# An antibody Fv against a Rhodobacterales LacI-family regulatory protein

The starting design is an antibody Fv that rests loops from both its heavy and light chains on a mostly helical surface. Its target is a LacI-family regulatory protein from Rhodobacterales, possibly just one domain of it.

Target sequence: MDEQRTDAETLKYQLKMAGFALSDVAESVGVSRSLVSKVIHRSRSSEPVQEFIAKQIGKSVGELFGTDKPKKENPDE

Starting design: VH: QVQLQQSGAELVRPGTSVKVSCKASGYTFTEYAMEWIKQRPGQGLEWIGVIYPAEGLTNYNEKFRVKATLTADKSSSTAYMQLSSLTSDDSAVYFCARQPRFYWGQGTLVTVSA VL: DIVMTQAAPSVPVTPGESVSISCRSSKSLLLSGGINLLFWFLQRPGQSPQVLIYRATNRASGVPDRFSGSGSGTAFTLRISRVEAEDVGVYYCMQFYERPPTFGSGTRLEIK

Predicted starting complex, target first:
Amino acid sequence: MDEQRTDAETLKYQLKMAGFALSDVAESVGVSRSLVSKVIHRSRSSEPVQEFIAKQIGKSVGELFGTDKPKKENPDE
Amino acid sequence: QVQLQQSGAELVRPGTSVKVSCKASGYTFTEYAMEWIKQRPGQGLEWIGVIYPAEGLTNYNEKFRVKATLTADKSSSTAYMQLSSLTSDDSAVYFCARQPRFYWGQGTLVTVSA
Amino acid sequence: DIVMTQAAPSVPVTPGESVSISCRSSKSLLLSGGINLLFWFLQRPGQSPQVLIYRATNRASGVPDRFSGSGSGTAFTLRISRVEAEDVGVYYCMQFYERPPTFGSGTRLEIK
């Protein structure tokens, strides 16, 4: 249904409405800003990043990221 | 070095409004959200809300949504909190803090006295 | 809202001894990957709160290693080894798992 690029801008706006820049998410979860950006743009997955974003926006992970399993390959960061 | 410098103590009458300032330095003001926290003796700490200074977007604890108004001035790197319709329950120390590492201002005592 | 409970309002301690301060949450604070969104703060007399521990176990910059955090899910502990006079103050836990962030009622550390 949703394209990754379209969802990414909506997610960033919803995060700003909750008072989070990407760097705030990164510091809160303990990951790189690059990983947060990749999760938002769907080029990587990270359960803790997705869960945190969903909690702050007040929606489910499925609503924001879909129901696909996270990929387990995160070799860089 | 991150510093948050708050305005001085306020003594005000019930039914009036007060505006507290929080001047930021040592970082890019628009890149981080600013939070506000209330502390009353014996009541602990309560989160009031947060502002994202770049766009002025806010999110409030529902308990404070009518009481508090958060604004920011990007040109002076200053966040503001206005408290309206003051009552004795609003007497407290109010802190600004930068998310999520919680760099805290020094606090502003607001005393609402009949 | 998530309720944060610090059962002890105060804990007396003799300097040089160790003390533990407990915090419980009404809901799990655990994200996948073992990440607990719990903070510990110290507010010394007359000062603003300062962060001691973030993500339940990570010491903030400049915090001595005699402070350590542990626990997961709904139960957390701050341990202070070899307590010093400068450690006097009120210790708060706080969750940042969901909005609104909420604080425990605080535990005052008193030197006897």
């Amino acid at each position: 249904m949703d394209e990754q690029r379209t969802d990414a801008e909506t997610l960033k706006y919803q995060l700003k409405m909750a008072g989070f820049a990407l760097s705030d998410v990164a510091e809160s979860v303990g990951v790189s800003r690059s990983l947060v950006s990749k999760v938002i743009h769907r080029s990587r997955s990270s359960e803790p990043v997705q869960e945190f974003i969903a909690k702050q926006i007040g929606k489910s992970v499925g609503e924001l990221f879909g129901t696909d399993k996270p990929k387990k390959e995160n070799p860089d960061e | 070095q991150v510093q948050l410098q708050q305005s001085g103590a306020e003594l005000v009458r019930p039914g009036t409004s007060v505006k507290v300032s929080c001047k930021a330095s040592g970082y890019t003001f628009t890149e981080y959200a600013m939070e506000w926290i209330k502390q009353r003796p014996g009541q602990g700490l309560e989160w009031i809300g947060v502002i994202y200074p770049a766009e002025g977007l806010t999110n409030y604890n529902e308990k404070f949504r009518v009481k508090a108004t958060l604004t920011a001035d990007k040109s002076s790197s200053t966040a503001y909190m206005q408290l309206s319709s003051l009552t004795s329950d609003d007497s407290a120390v109010y802190f600004c803090a930068r998310q999520p590492r919680f760099y805290w201002g020094q606090g502003t005592l607001v005393t609402v006295s009949a | 809202d998530i309720v944060m409970t610090q059962a002890a309002p105060s804990v007396p301690v003799t300097p040089g001894e160790s003390v533990s301060i407990s915090c419980r949450s009404s809901k799990s604070l655990l994200l996948s990957g073992g990440i607990n969104l719990l903070f510990w703060f110290l507010q010394r007399p007359g000062q603003s709160p300062q962060v001691l521990i973030y993500r339940a176990t990570n010491r903030a910059s400049g915090v001595p290693d005699r402070f350590s955090g542990s626990g997961s899910g709904t139960a957390f502990t701050l341990r202070i080894s070899r307590v010093e006079a400068e450690d006097v103050g009120v210790y708060y836990c706080m969750q940042f798992y969901e909005r609104p962030p909420t604080f425990g009622s605080g535990t005052r550390l008193e030197i006897k």

Numbering runs sequentially along each chain and follows no antibody scheme. The heavy chain covers the target from Lys16 to Ser28, including the loop at Gly19, Phe20 and Ala21. The light chain shares part of that stretch and also lies along the target helix bearing Glu51, Phe52 and Lys55.

All structures and effects here come from computation, and none was measured experimentally. Each variant is made from and compared with the reference, the best design so far.

## Light CDR1 and the two CDR3 loops

What happens with light Ser32→Tyr + light Arg99→His? The modelled interface deteriorates sharply. In the reference, the CDR1 serine hydrogen-bonds to target Glu51 through both backbone and side chain, while the CDR3 arginine bonds to the backbone of target Ala18 and leans on Phe20. The variant cannot be placed reliably on the target, and neither mutation can be blamed alone.

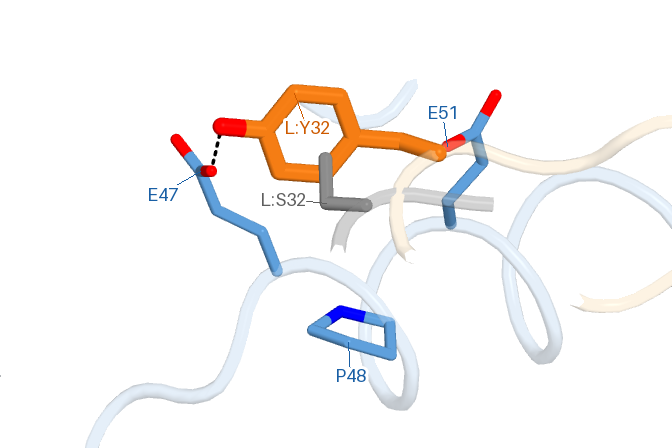
Light Ser32→Tyr beside target Glu47, Pro48 and Glu51, with the old side chain gray, the new one orange and the target's residues blue. Here and below, any dashes link polar atoms that lie close in one sampled model; the text follows the consensus of the predictions, so the two can differ.

How does heavy Gln99→Asn + heavy Phe102→Leu fare? It is a better predicted binder and becomes the reference. Within CDR3, the glutamine rests against target Phe20, whereas the shorter asparagine only grazes Gly19, Phe20 and Asp24. Heavy position 102 has no lasting target contact with either side chain. The contacts do not explain the gain, which belongs to the pair.

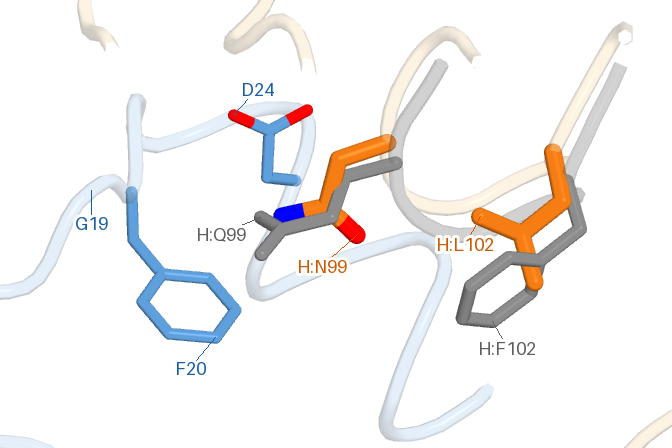
Heavy Gln99→Asn + heavy Phe102→Leu, with target Gly19, Phe20 and Asp24.

## Across the light-chain loops

What does light Arg55→Ser do? It is predicted to destabilize the complex severely. This CDR2 arginine hydrogen-bonds to the backbone of target Glu27 and lies over Val29 and Gly30. Serine probably lacks the reach to do the same, and no dependable binding arrangement emerges.

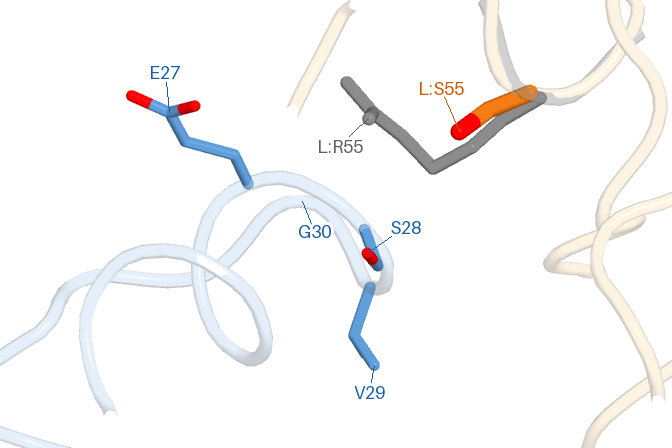
Light Arg55→Ser laid onto the reference pose, near target Glu27, Val29 and Gly30.

Does light Leu31→Ile make a difference? Yes, the variant is expected to be a weaker binder. Leucine touches target Phe52, but isoleucine meets Pro48 and Glu51 instead, and light Ser32 also picks up target Pro48. Both side chains are hydrophobic and equal in size, so branching closer to the backbone seems to cost a useful fit against the aromatic ring.

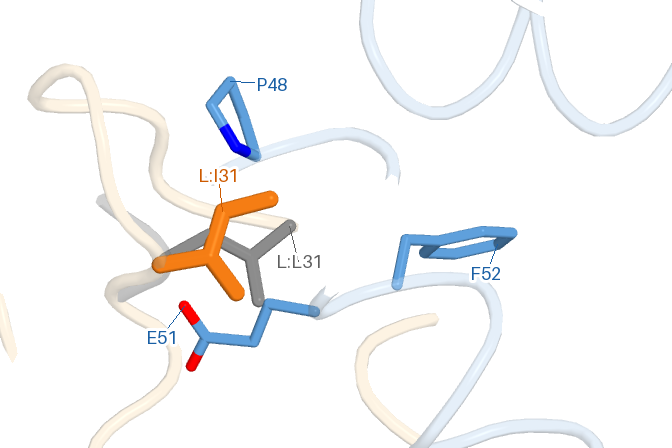
Light Leu31→Ile among target Pro48, Glu51 and Phe52.

What about light Ser32→Ile + light Phe96→His? Together they make a poorer predicted binder. Isoleucine keeps the backbone bond to target Glu51 and, along with light Leu31, packs against that residue, but it has no hydroxyl for the side-chain bond. The more polar histidine retains target Phe20 and loses Phe52. Either loss could be responsible.

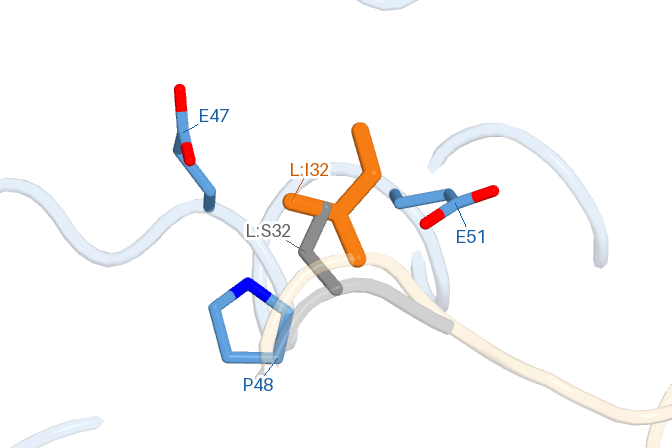
Light Ser32→Ile next to target Glu47, Pro48 and Glu51.

And light Ser32→Asn on its own? It is predicted to be harmful. Although polar, asparagine does not reproduce serine's side-chain bond to target Glu51. The backbone bond survives, and light Leu31 and Tyr97 gain contacts with that glutamate, apparently without compensating. A small residue may simply fit best this close to the helix.

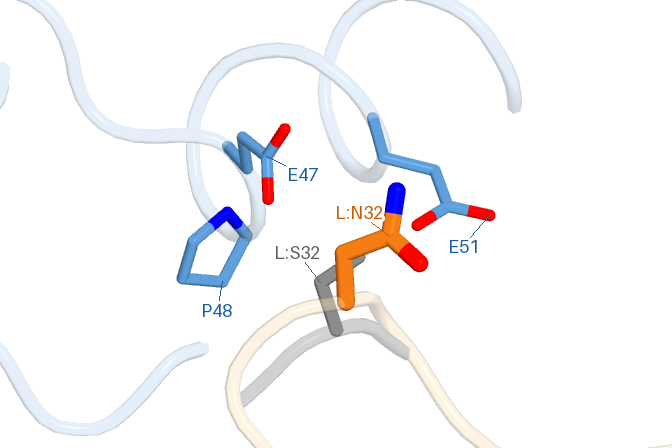
Light Ser32→Asn with target Glu47, Pro48 and Glu51.

What follows from light Leu31→Glu? The result is a far poorer predicted binder, with no trustworthy pose. A likely reason is that the hydrophobic partner of target Phe52 is replaced by a negative charge, close to the target's own Glu51.

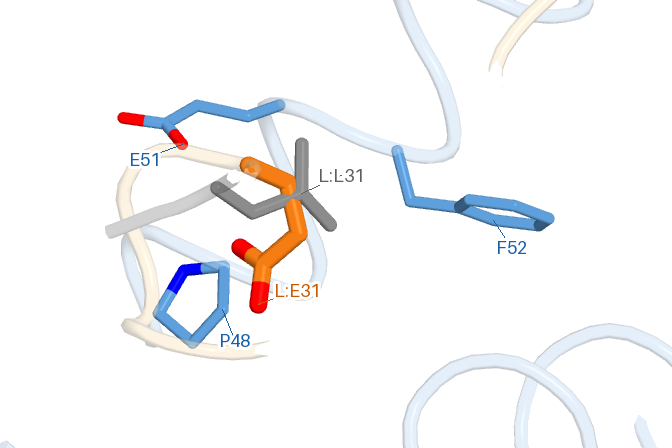
Light Leu31→Glu superimposed on the reference pose, by target Pro48, Glu51 and Phe52.

## The CDR3 loops and their light-chain neighbours

How does heavy Pro100→Arg compare with the reference? The modelled interface is about as good, and the mutation is not kept. Proline sits against target Glu27, while arginine merely brushes Phe20. Other heavy-chain contacts with target Ser23, Asp24 and Glu27 disappear as the light chain gains packing on Ala18 and Ser28, which suggests an even trade.

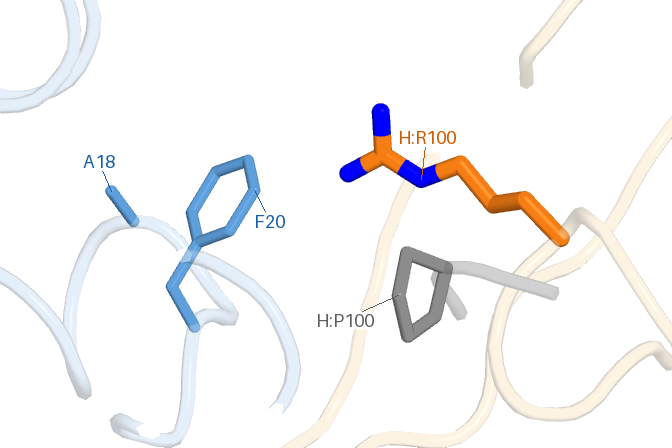
Heavy Pro100→Arg near target Ala18 and Phe20, with the old binder laid onto the new pose.

What is the effect of light Tyr97→Glu? The modelled interface deteriorates. Glutamate preserves tyrosine's packing on target Lys55 and its backbone bond to Gln56, and adds a salt bridge to Lys55. Heavy Arg101 also gains a hydrogen bond to target Ser28. These contacts do not account for the decline, though the cost of drawing a charge out of water might.

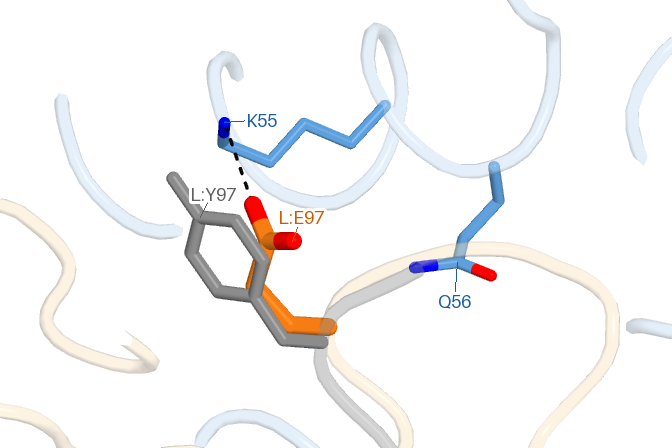
Light Tyr97→Glu beside target Lys55 and Gln56.

How does the design respond to light Leu37→Arg? It is expected to be a much weaker binder, and its position on the target becomes uncertain. Like light Leu31, this CDR1 leucine lies against target Phe52. Charges of either sign thus appear ill suited to the hydrophobic patch around that ring.

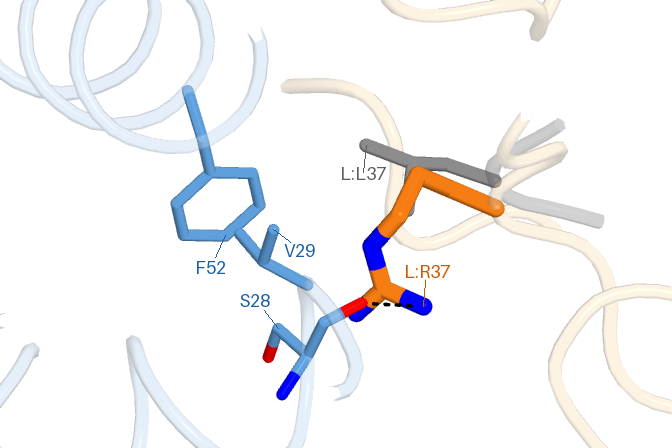
Light Leu37→Arg with target Ser28, Val29 and Phe52.

What comes of light Arg55→Leu? It is predicted to be very harmful, again leaving no reliable pose. Leucine could in principle pack against target Val29, but its side chain cannot hydrogen-bond to the Glu27 backbone. Together with the serine variant, this suggests that the site needs both length and a polar tip.

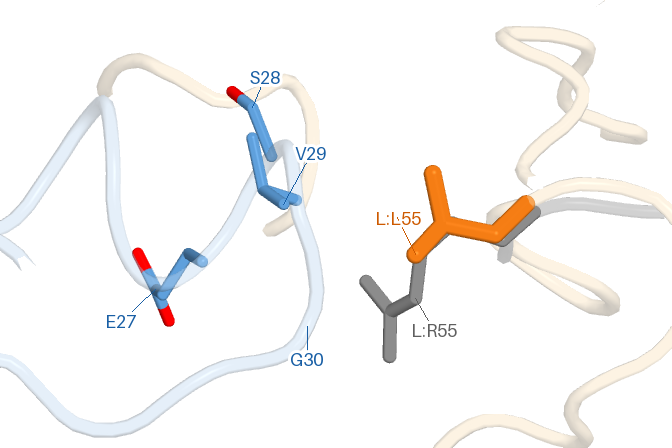
Light Arg55→Leu near target Glu27, Val29 and Gly30.

## Heavy CDR3 and the two CDR1 loops

What happens with heavy Asn99→Arg + light Ser32→Gly? Predicted binding is essentially unchanged, so the reference stays. Arginine replaces asparagine's glancing contacts with a salt bridge to target Asp24 and a bond to the Gly19 backbone. Heavy Tyr52 gains bonds to the same target loop, but heavy-chain contacts with target Met17, Ser23 and Asp24 are lost elsewhere. Glycine keeps only the backbone bond to target Glu51. Its small size may be tolerated, or the two mutations may offset each other.

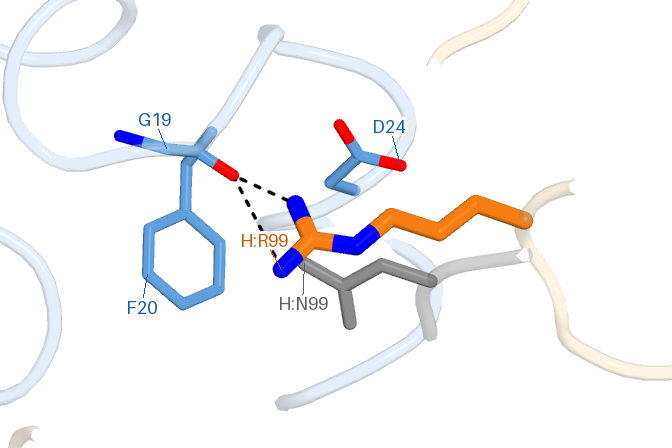
Heavy Asn99→Arg with target Gly19, Phe20 and Asp24.

What does heavy Tyr32→Arg do? It is predicted to stabilize the complex and is carried forward. The CDR1 tyrosine lies against target Ser23, Asp24 and Glu27. Arginine keeps the Ser23 contact and forms a salt bridge with Asp24, while light Phe96 gains contact with target Ser28. A positive charge plausibly suits this acidic helix face better than a neutral ring.

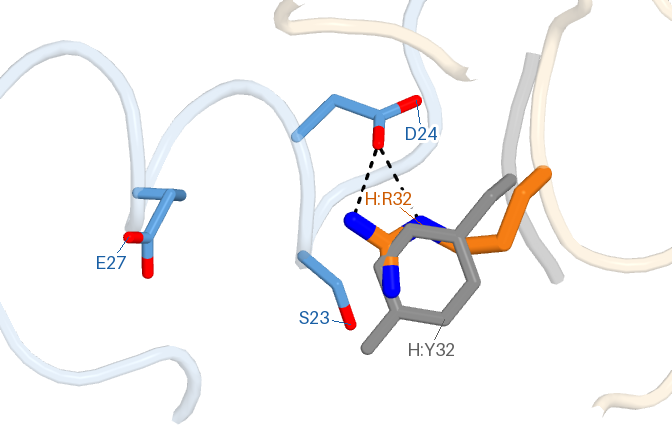
Heavy Tyr32→Arg beside target Ser23, Asp24 and Glu27.

How does heavy Arg101→Pro fare? The modelled interface improves greatly, making this the new reference. Neither residue is in sustained contact with the target, yet heavy Arg32 and Pro100 both gain packing against target Asp24. The effect therefore looks indirect: proline restricts the backbone and may hold CDR3 in a shape that fits.

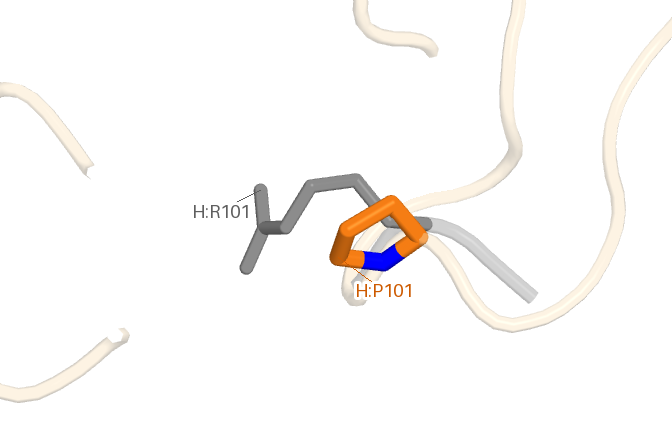
Heavy Arg101→Pro, with no target residue near enough to be drawn.

Does heavy Asn99→Ser make a difference? Hardly, as it is predicted to be harmless and is not adopted. In the current reference, asparagine bonds to the backbone of target Gly19 and touches Asp24. Serine keeps only the latter contact, and heavy Arg32 and Pro100 lose their packing on target Asp24. That packing alone is therefore unlikely to explain the benefit of heavy Pro101.

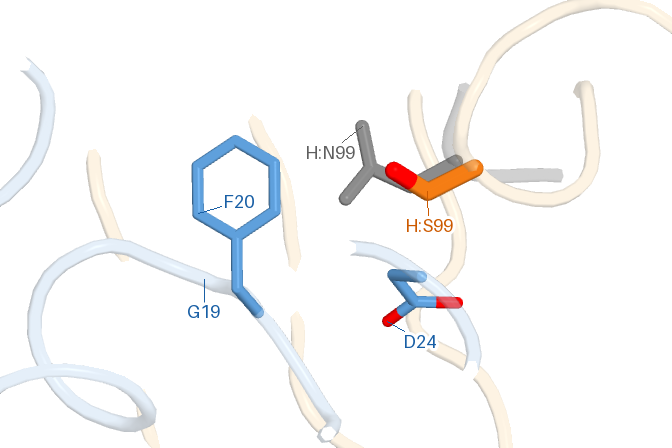
Heavy Asn99→Ser with target Gly19, Phe20 and Asp24.

## Aromatic residues of the light chain

What about light Phe39→Met? The variant is a comparable predicted binder, and phenylalanine stays. The ring only skims target Ser28, and methionine makes no persistent contact. Light Arg55 loses a bond to the target Ser28 backbone, and light Phe96 loses target Phe20 and Phe52. Why these losses cost so little is unclear.

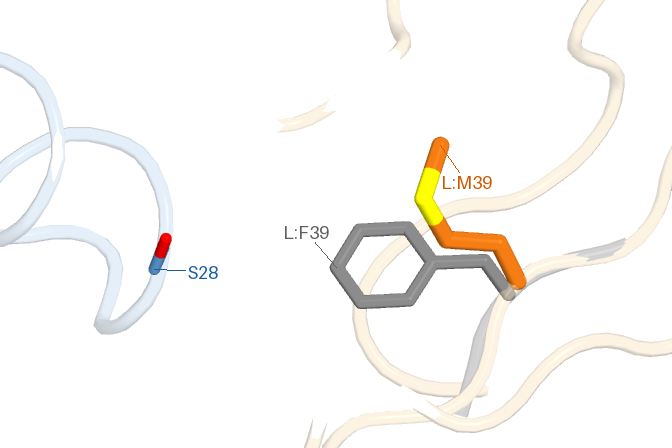
Light Phe39→Met near target Ser28.

What is the effect of light Tyr97→Ala? The modelled interface holds about level, and the reference is retained. Alanine keeps the backbone bond to target Gln56, although packing on Lys55 is lost both here and at light Glu98. The ring seems dispensable, so the earlier glutamate result more likely reflects the added charge than the missing tyrosine.

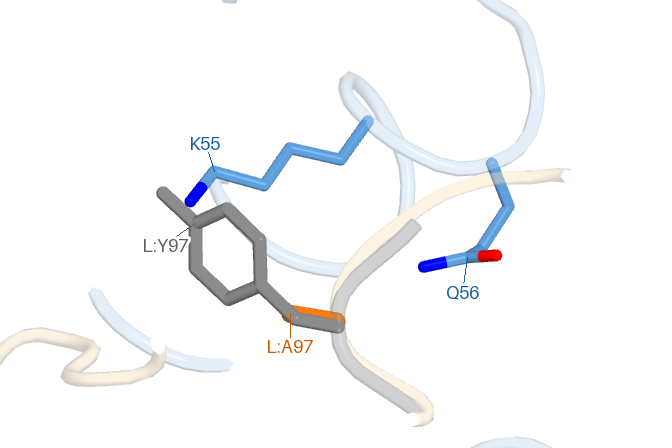
Light Tyr97→Ala beside target Lys55 and Gln56.

## The whole interface

Which design comes out best? It carries heavy Tyr32→Arg + Gln99→Asn + Arg101→Pro + Phe102→Leu with the original light chain. It is a far better predicted binder than the start, and its interface is modelled with confidence.

Final design: VH: QVQLQQSGAELVRPGTSVKVSCKASGYTFTERAMEWIKQRPGQGLEWIGVIYPAEGLTNYNEKFRVKATLTADKSSSTAYMQLSSLTSDDSAVYFCARNPPLYWGQGTLVTVSA VL: DIVMTQAAPSVPVTPGESVSISCRSSKSLLLSGGINLLFWFLQRPGQSPQVLIYRATNRASGVPDRFSGSGSGTAFTLRISRVEAEDVGVYYCMQFYERPPTFGSGTRLEIK

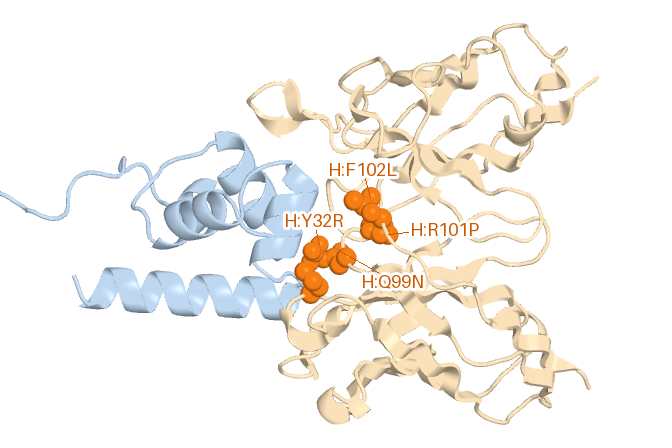
The whole final complex, with the target pale blue, the binder pale orange and side chains that differ from the start as orange spheres.

What does this target want from a binder? On the heavy side, the predictions favor positive charge facing target Asp24 and Glu27. In the final model, heavy Arg32 forms salt bridges with both, and heavy Arg98 pairs with Glu27. They also favor proline at heavy 101, probably for loop shape, while heavy 99 and 100 appear more permissive.

On the light side, they favor leucines at 31 and 37 against target Phe52, an arginine at 55 that reaches the target backbone around Glu27, and a small residue such as serine at 32 beside target Glu51. The changes they argue against are charges in place of those leucines, isoleucine at light 31, larger residues at light 32, shorter uncharged ones at light 55, and glutamate at light 97, even though it adds a salt bridge.